Designing an antibody against a sigma 54 modulation protein

A lone histidine sits in a largely helical site, among small hydrophobic side chains and a mixture of arginines and acids. The site belongs to our target, the sigma 54 modulation protein / S30EA ribosomal protein from Thermomonosporaceae, and the binder is an antibody Fv. Every structure and every verdict on binding here comes from computation, with no experiment behind it.

The target sequence: MSHQQAPLPAIRVTVSKQVAPEDVDRAREVIIRVLAHAPDPVLSVHLTLGVLADPAVPNPAMVSVRVDLNGRPVNAHAAGPVMPHAVALTGERLRNRLEHMSRDRRARRGHHHATAFEEADR

The starting antibody: VH: QVQLVQSGAEVKKPGASVKVSCKASGYAVTFGIIHWVRQAPGQGLEWMGRIGPSSGSTKYAPRLQDRVTMTRDTSTSTVYMELSSLRSEDTAVYYCAREDGPALVYWGQGTTVTVSS VL: DVVMTQSPLSLPVTLGQPASISCKSSQSLSHGDDLGFLNWFQQRPGQSPRRLIYWVSKRSSGVPDRFSGSGSGTDFTLKISRVEAEDVGVYYCMQDLHFPETFGQGTRLEIK

Folding the sequences together gives this model.
Amino acid sequence: MSHQQAPLPAIRVTVSKQVAPEDVDRAREVIIRVLAHAPDPVLSVHLTLGVLADPAVPNPAMVSVRVDLNGRPVNAHAAGPVMPHAVALTGERLRNRLEHMSRDRRARRGHHHATAFEEADR
Amino acid sequence: QVQLVQSGAEVKKPGASVKVSCKASGYAVTFGIIHWVRQAPGQGLEWMGRIGPSSGSTKYAPRLQDRVTMTRDTSTSTVYMELSSLRSEDTAVYYCAREDGPALVYWGQGTTVTVSS
Amino acid sequence: DVVMTQSPLSLPVTLGQPASISCKSSQSLSHGDDLGFLNWFQQRPGQSPRRLIYWVSKRSSGVPDRFSGSGSGTDFTLKISRVEAEDVGVYYCMQDLHFPETFGQGTRLEIK
């Protein structure tokens, strides 16, 4: 018996410099994994990858992601020396933002249901 | 949870080819970037190459690039590694491993390939 | 290819004692904001490898905090603060900055 979550919307990808196809694959997989745990429905995902040609730039690999989380924009971006690093860091930053939003939602629900204690110093 | 299940053990003669499969299960969207790593008996790990799921793009270790071919079938979430012109020193356990962020997080159970005259 | 050199290759240790494994690379694995591209794997007897540490010092989920990684540039260390019986196995460092990816030759940890 197959037991799967509803699929995410198709990820739109914009490649603005020479980017290896394997790095596009890598970025898709990281973003899919992170968004599997999103606290709200994901309505759209836009992934942008680019590599700057300037040899003086120490972190030429650039990745950004824009997510429409049930009408609320969520963004993450990173640069790194190579694309695998920038992709991984972007994923971590997106995950952190989503985890922060999940705690924020729980705190608001807790505030509505339990007014005696509220953890506000996070 | 992602699991990688590899095909069974193989016994081959020198000069033959072997094709090992690696199927991702428990997660149906894609199998991710899959690497192949081998380990000769009593020896360390040797990186062989990698393949991307959507593009089919491959990168092979320079020592092996003339003999290794990696392919995938996206409809079955399966990747294949084929090694040709087998020699006795190709006797090893062959692992597939999947990236999840940095480095190789999910590993298959390994496939023993024995090359003997 | 980047050569990864581990020492010692064999590490007998008494239960409850600390262990330390060195990994040296032939090229720098550091870049930018001191980020390092050095990973540690553990292979228990008869099992597939598993990732312990990534980016030099970040522990994978489920890895006990008695494991720690450190280092920069070309010199890296894996430490186990108190060795337990389940820690028996072979430990590999791996770099993934310079193509092709390369592993150290492994350090076999055994209980005395």

Residues are numbered sequentially along each chain, not by an antibody scheme. The histidine is target H85, and at the start light-chain L35, F37 and W55 gather around it. The heavy chain works mostly along a charged helix, where heavy-chain R50 pairs with target E22, heavy-chain S54 and S55 hydrogen-bond to target D25, and heavy-chain E99 pairs with target R26. Each step adds mutations to the best design so far, called the reference.

1. Heavy-chain G to D at position 32 and S to G at position 54, with light-chain F to G at position 37: a worse predicted binder. In the reference, heavy-chain G32 grazes target E29, heavy-chain S54 makes a backbone hydrogen bond to target D25, and light-chain F37 covers target P81, V82 and H85. The variant has no reliable modelled position, so its contacts are unknown. Removing the ring and placing an acid near target E29 are both plausible costs.

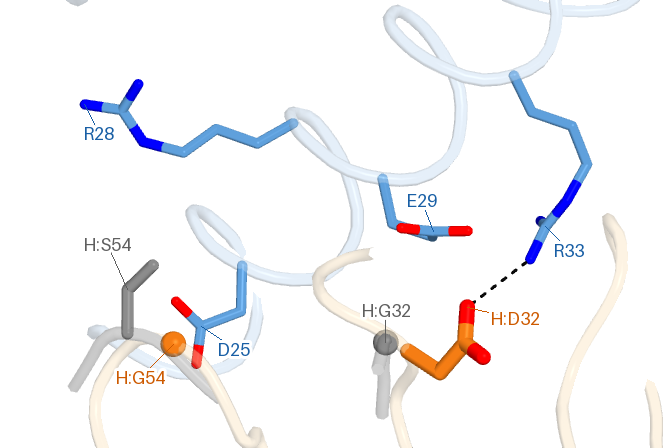
Heavy-chain G to D at position 32 and S to G at position 54, with old side chains gray, new ones orange, and target D25, R28, E29 and R33 blue. These views use one predicted model apiece and draw its polar contacts as dashes; the text follows the consensus of the predictions, so the two can differ.

2. Through heavy-chain G to S at position 52 and P to Y at position 102, predicted affinity rises. Heavy-chain G52 only brushes target D25, whereas the serine hydrogen-bonds to it and rests against target E22. Heavy-chain P102 lies on target A88, while the tyrosine reaches target V30 and hydrogen-bonds to target R95. The antibody shifts, gaining a backbone hydrogen bond from heavy-chain D100 to target R33 and losing the bonds from heavy-chain S55 to target D25. Both new hydroxyls seem to suit this polar surface, though their shares of the gain cannot be separated. This variant becomes the reference.

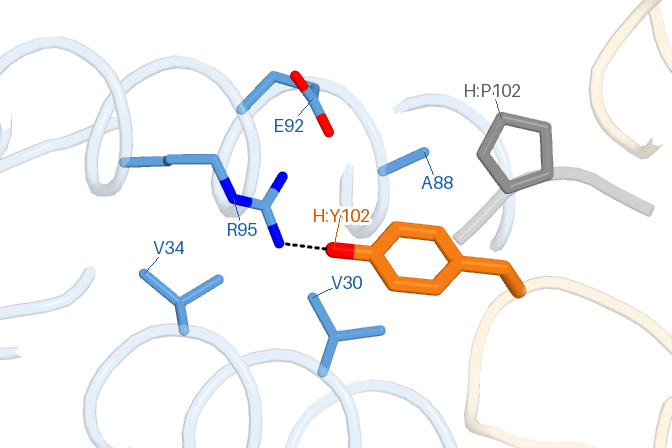
Heavy-chain P to Y at position 102, with target V30, V34, A88, E92 and R95.

3. If heavy-chain D to E at position 100 and light-chain H to Y at position 31 are introduced, binding is expected to weaken sharply. In the reference, heavy-chain D100 lies against target R33, and light-chain H31 nestles against target P81 and H85. Both replacements are larger and may crowd these spots, but the variant's placement is too uncertain to tell.

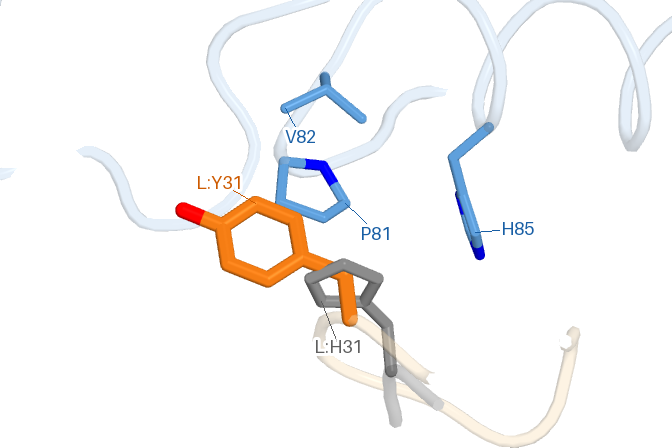
Light-chain H to Y at position 31, with target P81, V82 and H85.

4. The variant with heavy-chain Y to P at position 102 and light-chain H to Y at position 31 has a far looser predicted grip. Restoring proline removes the tyrosine that meets target V30 and R95, while the light chain again loses its histidine beside target P81. No dependable structure emerges, and either mutation could be responsible.

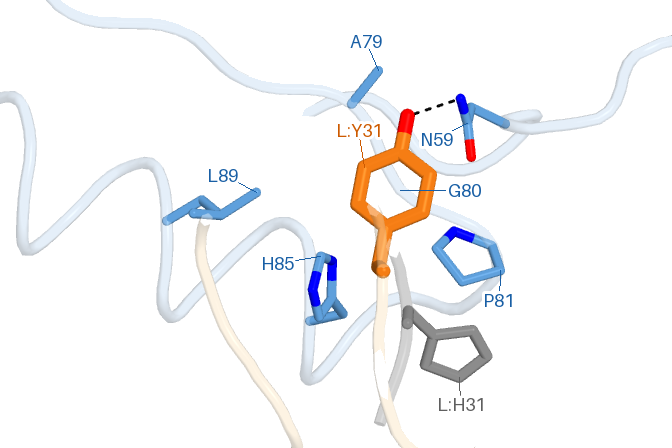
Light-chain H to Y at position 31, shown with target N59, P81, H85 and L89.

5. Heavy-chain G to S at position 32, I to F at position 33 and S to Y at position 54: a much worse predicted binder. All three positions face the charged helix, with heavy-chain G32 near target E29, heavy-chain I33 against target E22, D25 and R26, and heavy-chain S54 bonded to target D25. There may be too little room for two aromatic rings, although the model cannot place the variant well enough to show it.

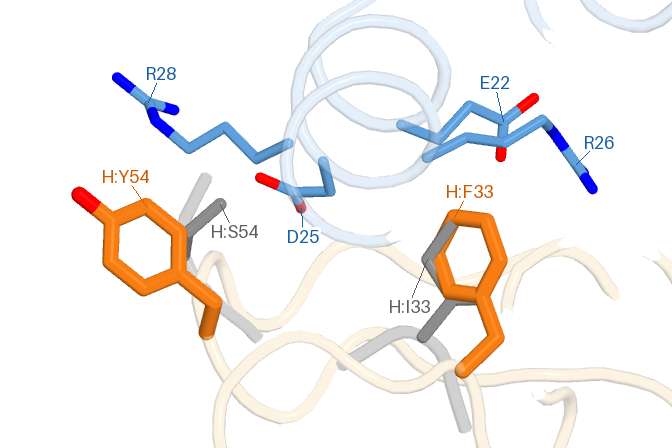
Heavy-chain I to F at position 33 and S to Y at position 54, with target E22, D25, R26 and R28.

6. With heavy-chain Y to Q at position 106 and light-chain L to I at position 35, computed affinity falls. Heavy-chain Y106 hydrogen-bonds to target R33, but the shorter glutamine finds no lasting partner. Light-chain L35 sits against target H85 and L89, which isoleucine only skims. Heavy-chain I33 also loses its packing against target D25, as does light-chain H31 against target H85. The interface thins on both chains, so neither mutation can be singled out.

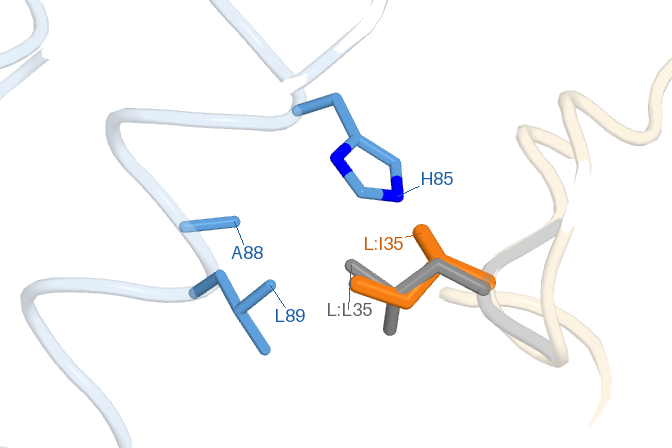
Light-chain L to I at position 35, with target H85, A88 and L89.

7. If the heavy chain takes D to E at position 100 and Y to L at position 102, binding is predicted to weaken greatly. Leucine cannot reproduce the tyrosine's hydrogen bond to target R95, and glutamate keeps the charge beside target R33 but lengthens the side chain. Either could matter, and there is no trustworthy new structure to decide between them.

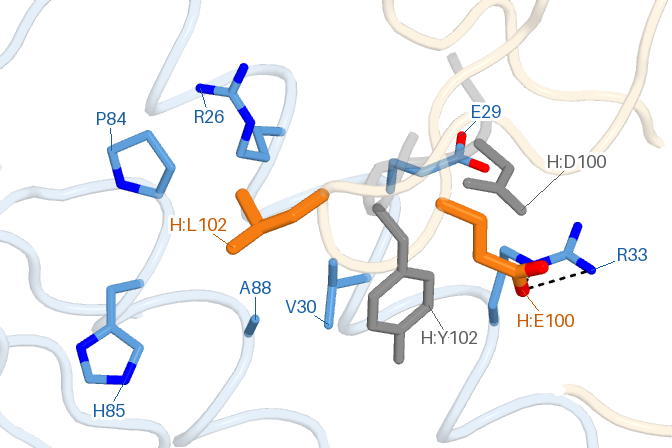
Heavy-chain Y to L at position 102 and D to E at position 100, with target E29, V30, R33, H85 and A88.

8. With heavy-chain S to N at position 54 and G to D at position 101, plus light-chain H to Y at position 31, the modelled grip is far looser than before. In the reference, heavy-chain S54 bonds to target D25, heavy-chain G101 lightly touches target R26, E29 and V30, and light-chain H31 meets target P81 and H85. The new contacts are unresolved. The recurring light-chain tyrosine is a suspect, but it again comes with other mutations.

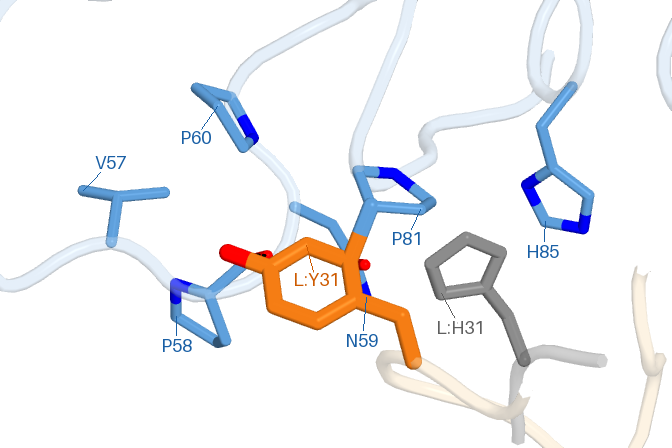
Light-chain H to Y at position 31, with target P58, N59, P81 and H85.

9. Heavy-chain Y to D at position 106, with light-chain D to E at position 33 and K to L at position 58: a far worse binder in the computation. The tyrosine that bonds to target R33 is gone. Light-chain D33 and K58 make only glancing contact in the reference, with target H85 and E92 respectively, though leucine does remove a positive charge near that glutamate. The variant has no clear binding position, and the cause stays open.

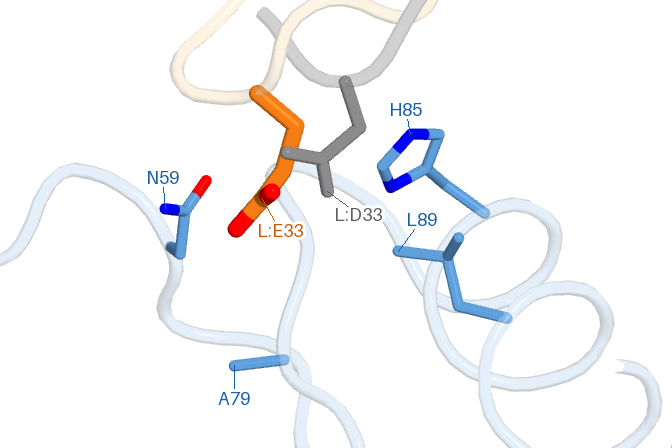
Light-chain D to E at position 33, with target N59, A79, H85 and L89.

10. Through heavy-chain Y to H at position 106, plus light-chain D to R at position 33 and L to F at position 35, predicted affinity falls steeply. Heavy-chain H106 does not keep the bond to target R33, and light-chain R33 makes no stable contact where the aspartate grazes target H85. The phenylalanine still covers target H85 and L89, and light-chain K58 even gains a salt bridge to target E92. The lost hydrogen bond may contribute, but the contacts do not explain so large a drop.

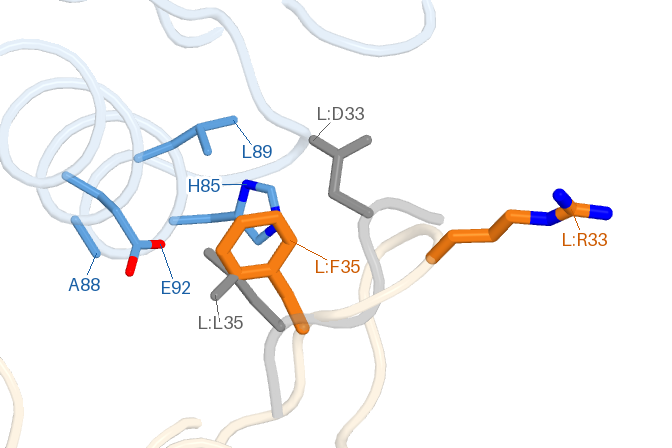
Light-chain L to F at position 35 and D to R at position 33, with target H85, A88, L89 and E92.

11. If heavy-chain E to W at position 99 joins light-chain D to T at position 33 and L to M at position 97, binding is expected to be much weaker. Heavy-chain E99 forms a salt bridge with target R26, which a bulky, neutral tryptophan cannot do. Light-chain D33 and L97 only brush target H85 and V82, respectively. The missing charge pair is a reasonable explanation, but only a guess without a settled structure.

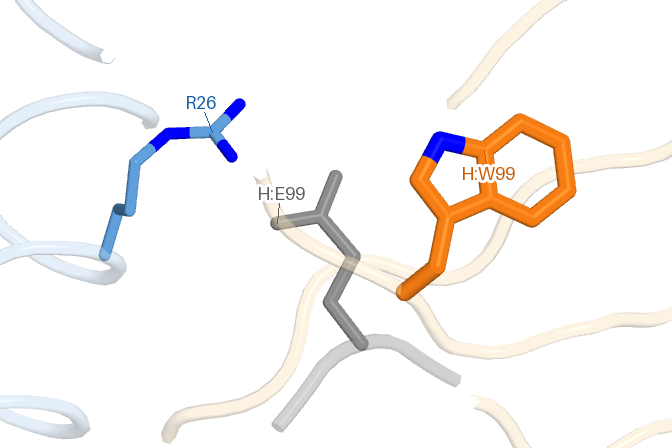
Heavy-chain E to W at position 99, with target R26.

12. The variant carrying heavy-chain R to F at position 50 and S to L at position 55, with light-chain L to Y at position 35, has a much looser predicted hold. Phenylalanine cannot replace the salt bridge to target E22. The other mutations add bulk where heavy-chain S55 meets target P21 and light-chain L35 meets target H85 and L89. Lost charge and crowding may both count, though the new arrangement is uncertain.

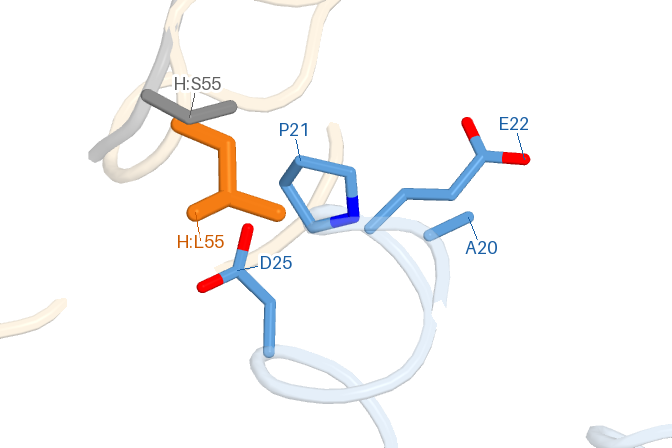
Heavy-chain S to L at position 55, with the variant laid onto the reference's pose beside target A20, P21, E22 and D25.

13. Heavy-chain R to Q at position 50 and D to S at position 100: a far worse predicted binder. Heavy-chain R50 pairs with target E22, and heavy-chain D100 rests against target R33. Both replacements are polar but neutral. Removing the arginine should ease repulsion from nearby target R26, yet any such relief appears to be outweighed. The model gives no firm placement to confirm this.

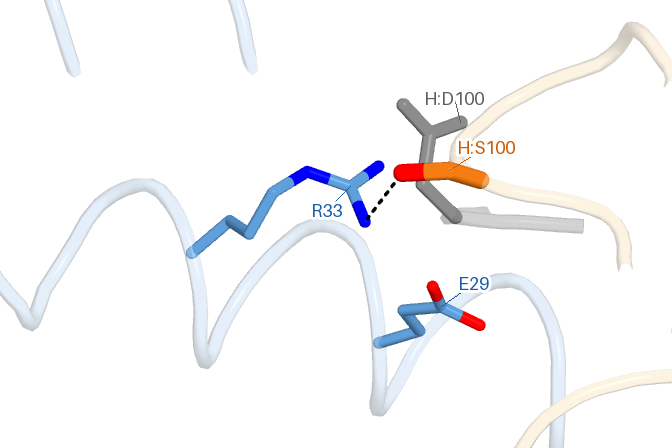
Heavy-chain D to S at position 100, with target E29 and R33.

14. With heavy-chain G to D at position 101, plus light-chain L to I at position 35 and K to R at position 58, computed affinity rises. Where glycine makes only faint contact, heavy-chain D101 sits against target V30 and forms salt bridges with target R33 and R95. Light-chain R58 turns a glancing contact with target E92 into a salt bridge, while light-chain I35 stays against target H85 but no longer L89. The antibody shifts, rearranging the heavy-chain serines around target D25. The new charge pairs probably help, although none is tested alone. The aspartate and isoleucine also appear in the losing steps 8 and 6, respectively, so a failed combination need not condemn each member. All three mutations enter the reference.

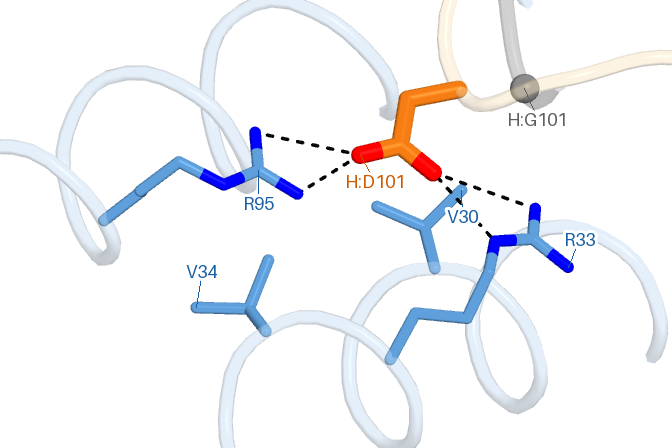
Heavy-chain G to D at position 101, with the old binder laid onto the new pose beside target V30, R33, V34 and R95.

15. If heavy-chain S to R at position 57 and D to F at position 101 are introduced, binding is predicted to weaken. Heavy-chain S57 just reaches target E22, whereas the arginine bonds to the backbone of target P21 and pairs with target D25. The phenylalanine spreads over target V30, V34, A88, G91 and E92 but gives up the salt bridges to target R33 and R95. The antibody moves, and heavy-chain S52, S54 and S55 each lose contacts. The added packing and new charge pairs apparently do not repay these losses.

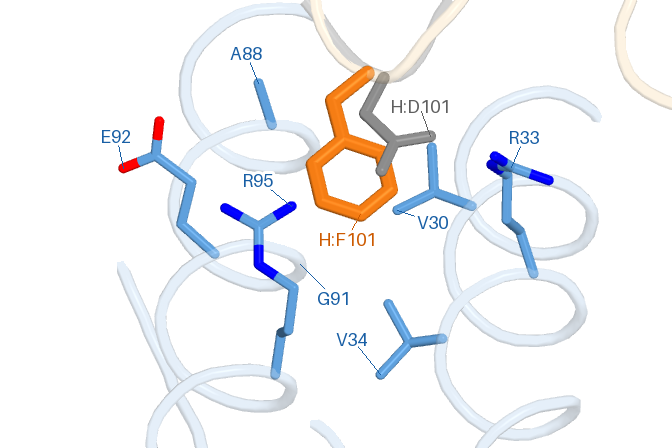
Heavy-chain D to F at position 101, with target V30, R33, V34, A88, E92 and R95.

16. With light-chain H to Y at position 31 and R to F at position 58, the predicted grip is far looser than before. In this reference, light-chain H31 hydrogen-bonds to the backbone of target P58 and lies against target P58 and P81, while light-chain R58 pairs with target E92. Phenylalanine cannot keep that salt bridge, and tyrosine may fit poorly by the prolines. The variant's own contacts cannot be read reliably.

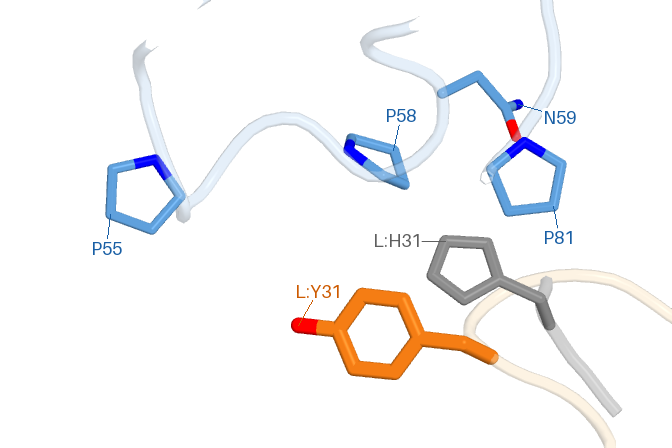
Light-chain H to Y at position 31, with the variant laid onto the reference's pose beside target P55, P58, N59 and P81.

The best design is the one from step 14. It carries heavy-chain S52, D101 and Y102 with light-chain I35 and R58. Its interface is modelled with confidence, and it is predicted to bind far better than the start.

The final antibody: VH: QVQLVQSGAEVKKPGASVKVSCKASGYAVTFGIIHWVRQAPGQGLEWMGRISPSSGSTKYAPRLQDRVTMTRDTSTSTVYMELSSLRSEDTAVYYCAREDDYALVYWGQGTTVTVSS VL: DVVMTQSPLSLPVTLGQPASISCKSSQSLSHGDDIGFLNWFQQRPGQSPRRLIYWVSRRSSGVPDRFSGSGSGTDFTLKISRVEAEDVGVYYCMQDLHFPETFGQGTRLEIK

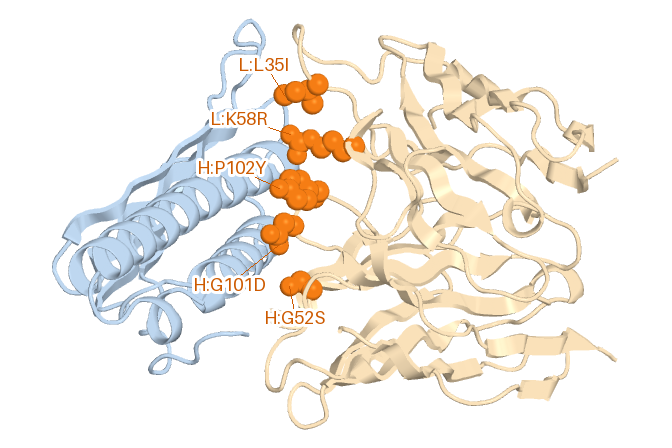
The whole final complex, with the target pale blue, the binder pale orange, and side chains that differ from the start as orange spheres.

So what does this target want? The predictions favor matched charges: an acid at heavy-chain 101 for target R33 and R95, another at heavy-chain 99 for target R26, and arginines at heavy-chain 50 and light-chain 58 for target E22 and E92, respectively. Around target D25 they favor small polar side chains, with serines at heavy-chain 52, 54 and 55. At heavy-chain 102 they favor tyrosine, which can both pack and hydrogen-bond, and which ends up against target A88 and bonded to target E92.

Around target H85, the favored design offers a nonpolar cover of light-chain I35, F37 and W55, with light-chain H31 beside the target's loop prolines. The predictions argue against tyrosine at light-chain 31, extra bulk at heavy-chain 33, 54 and 55, and trading salt bridges for hydrophobic contact. Every variant replacing heavy-chain D100 or Y106 also fares worse, although neither is a main contact in the final model. All these mutations come in combinations, so each warning is a pattern in the predictions and not a verdict on one residue.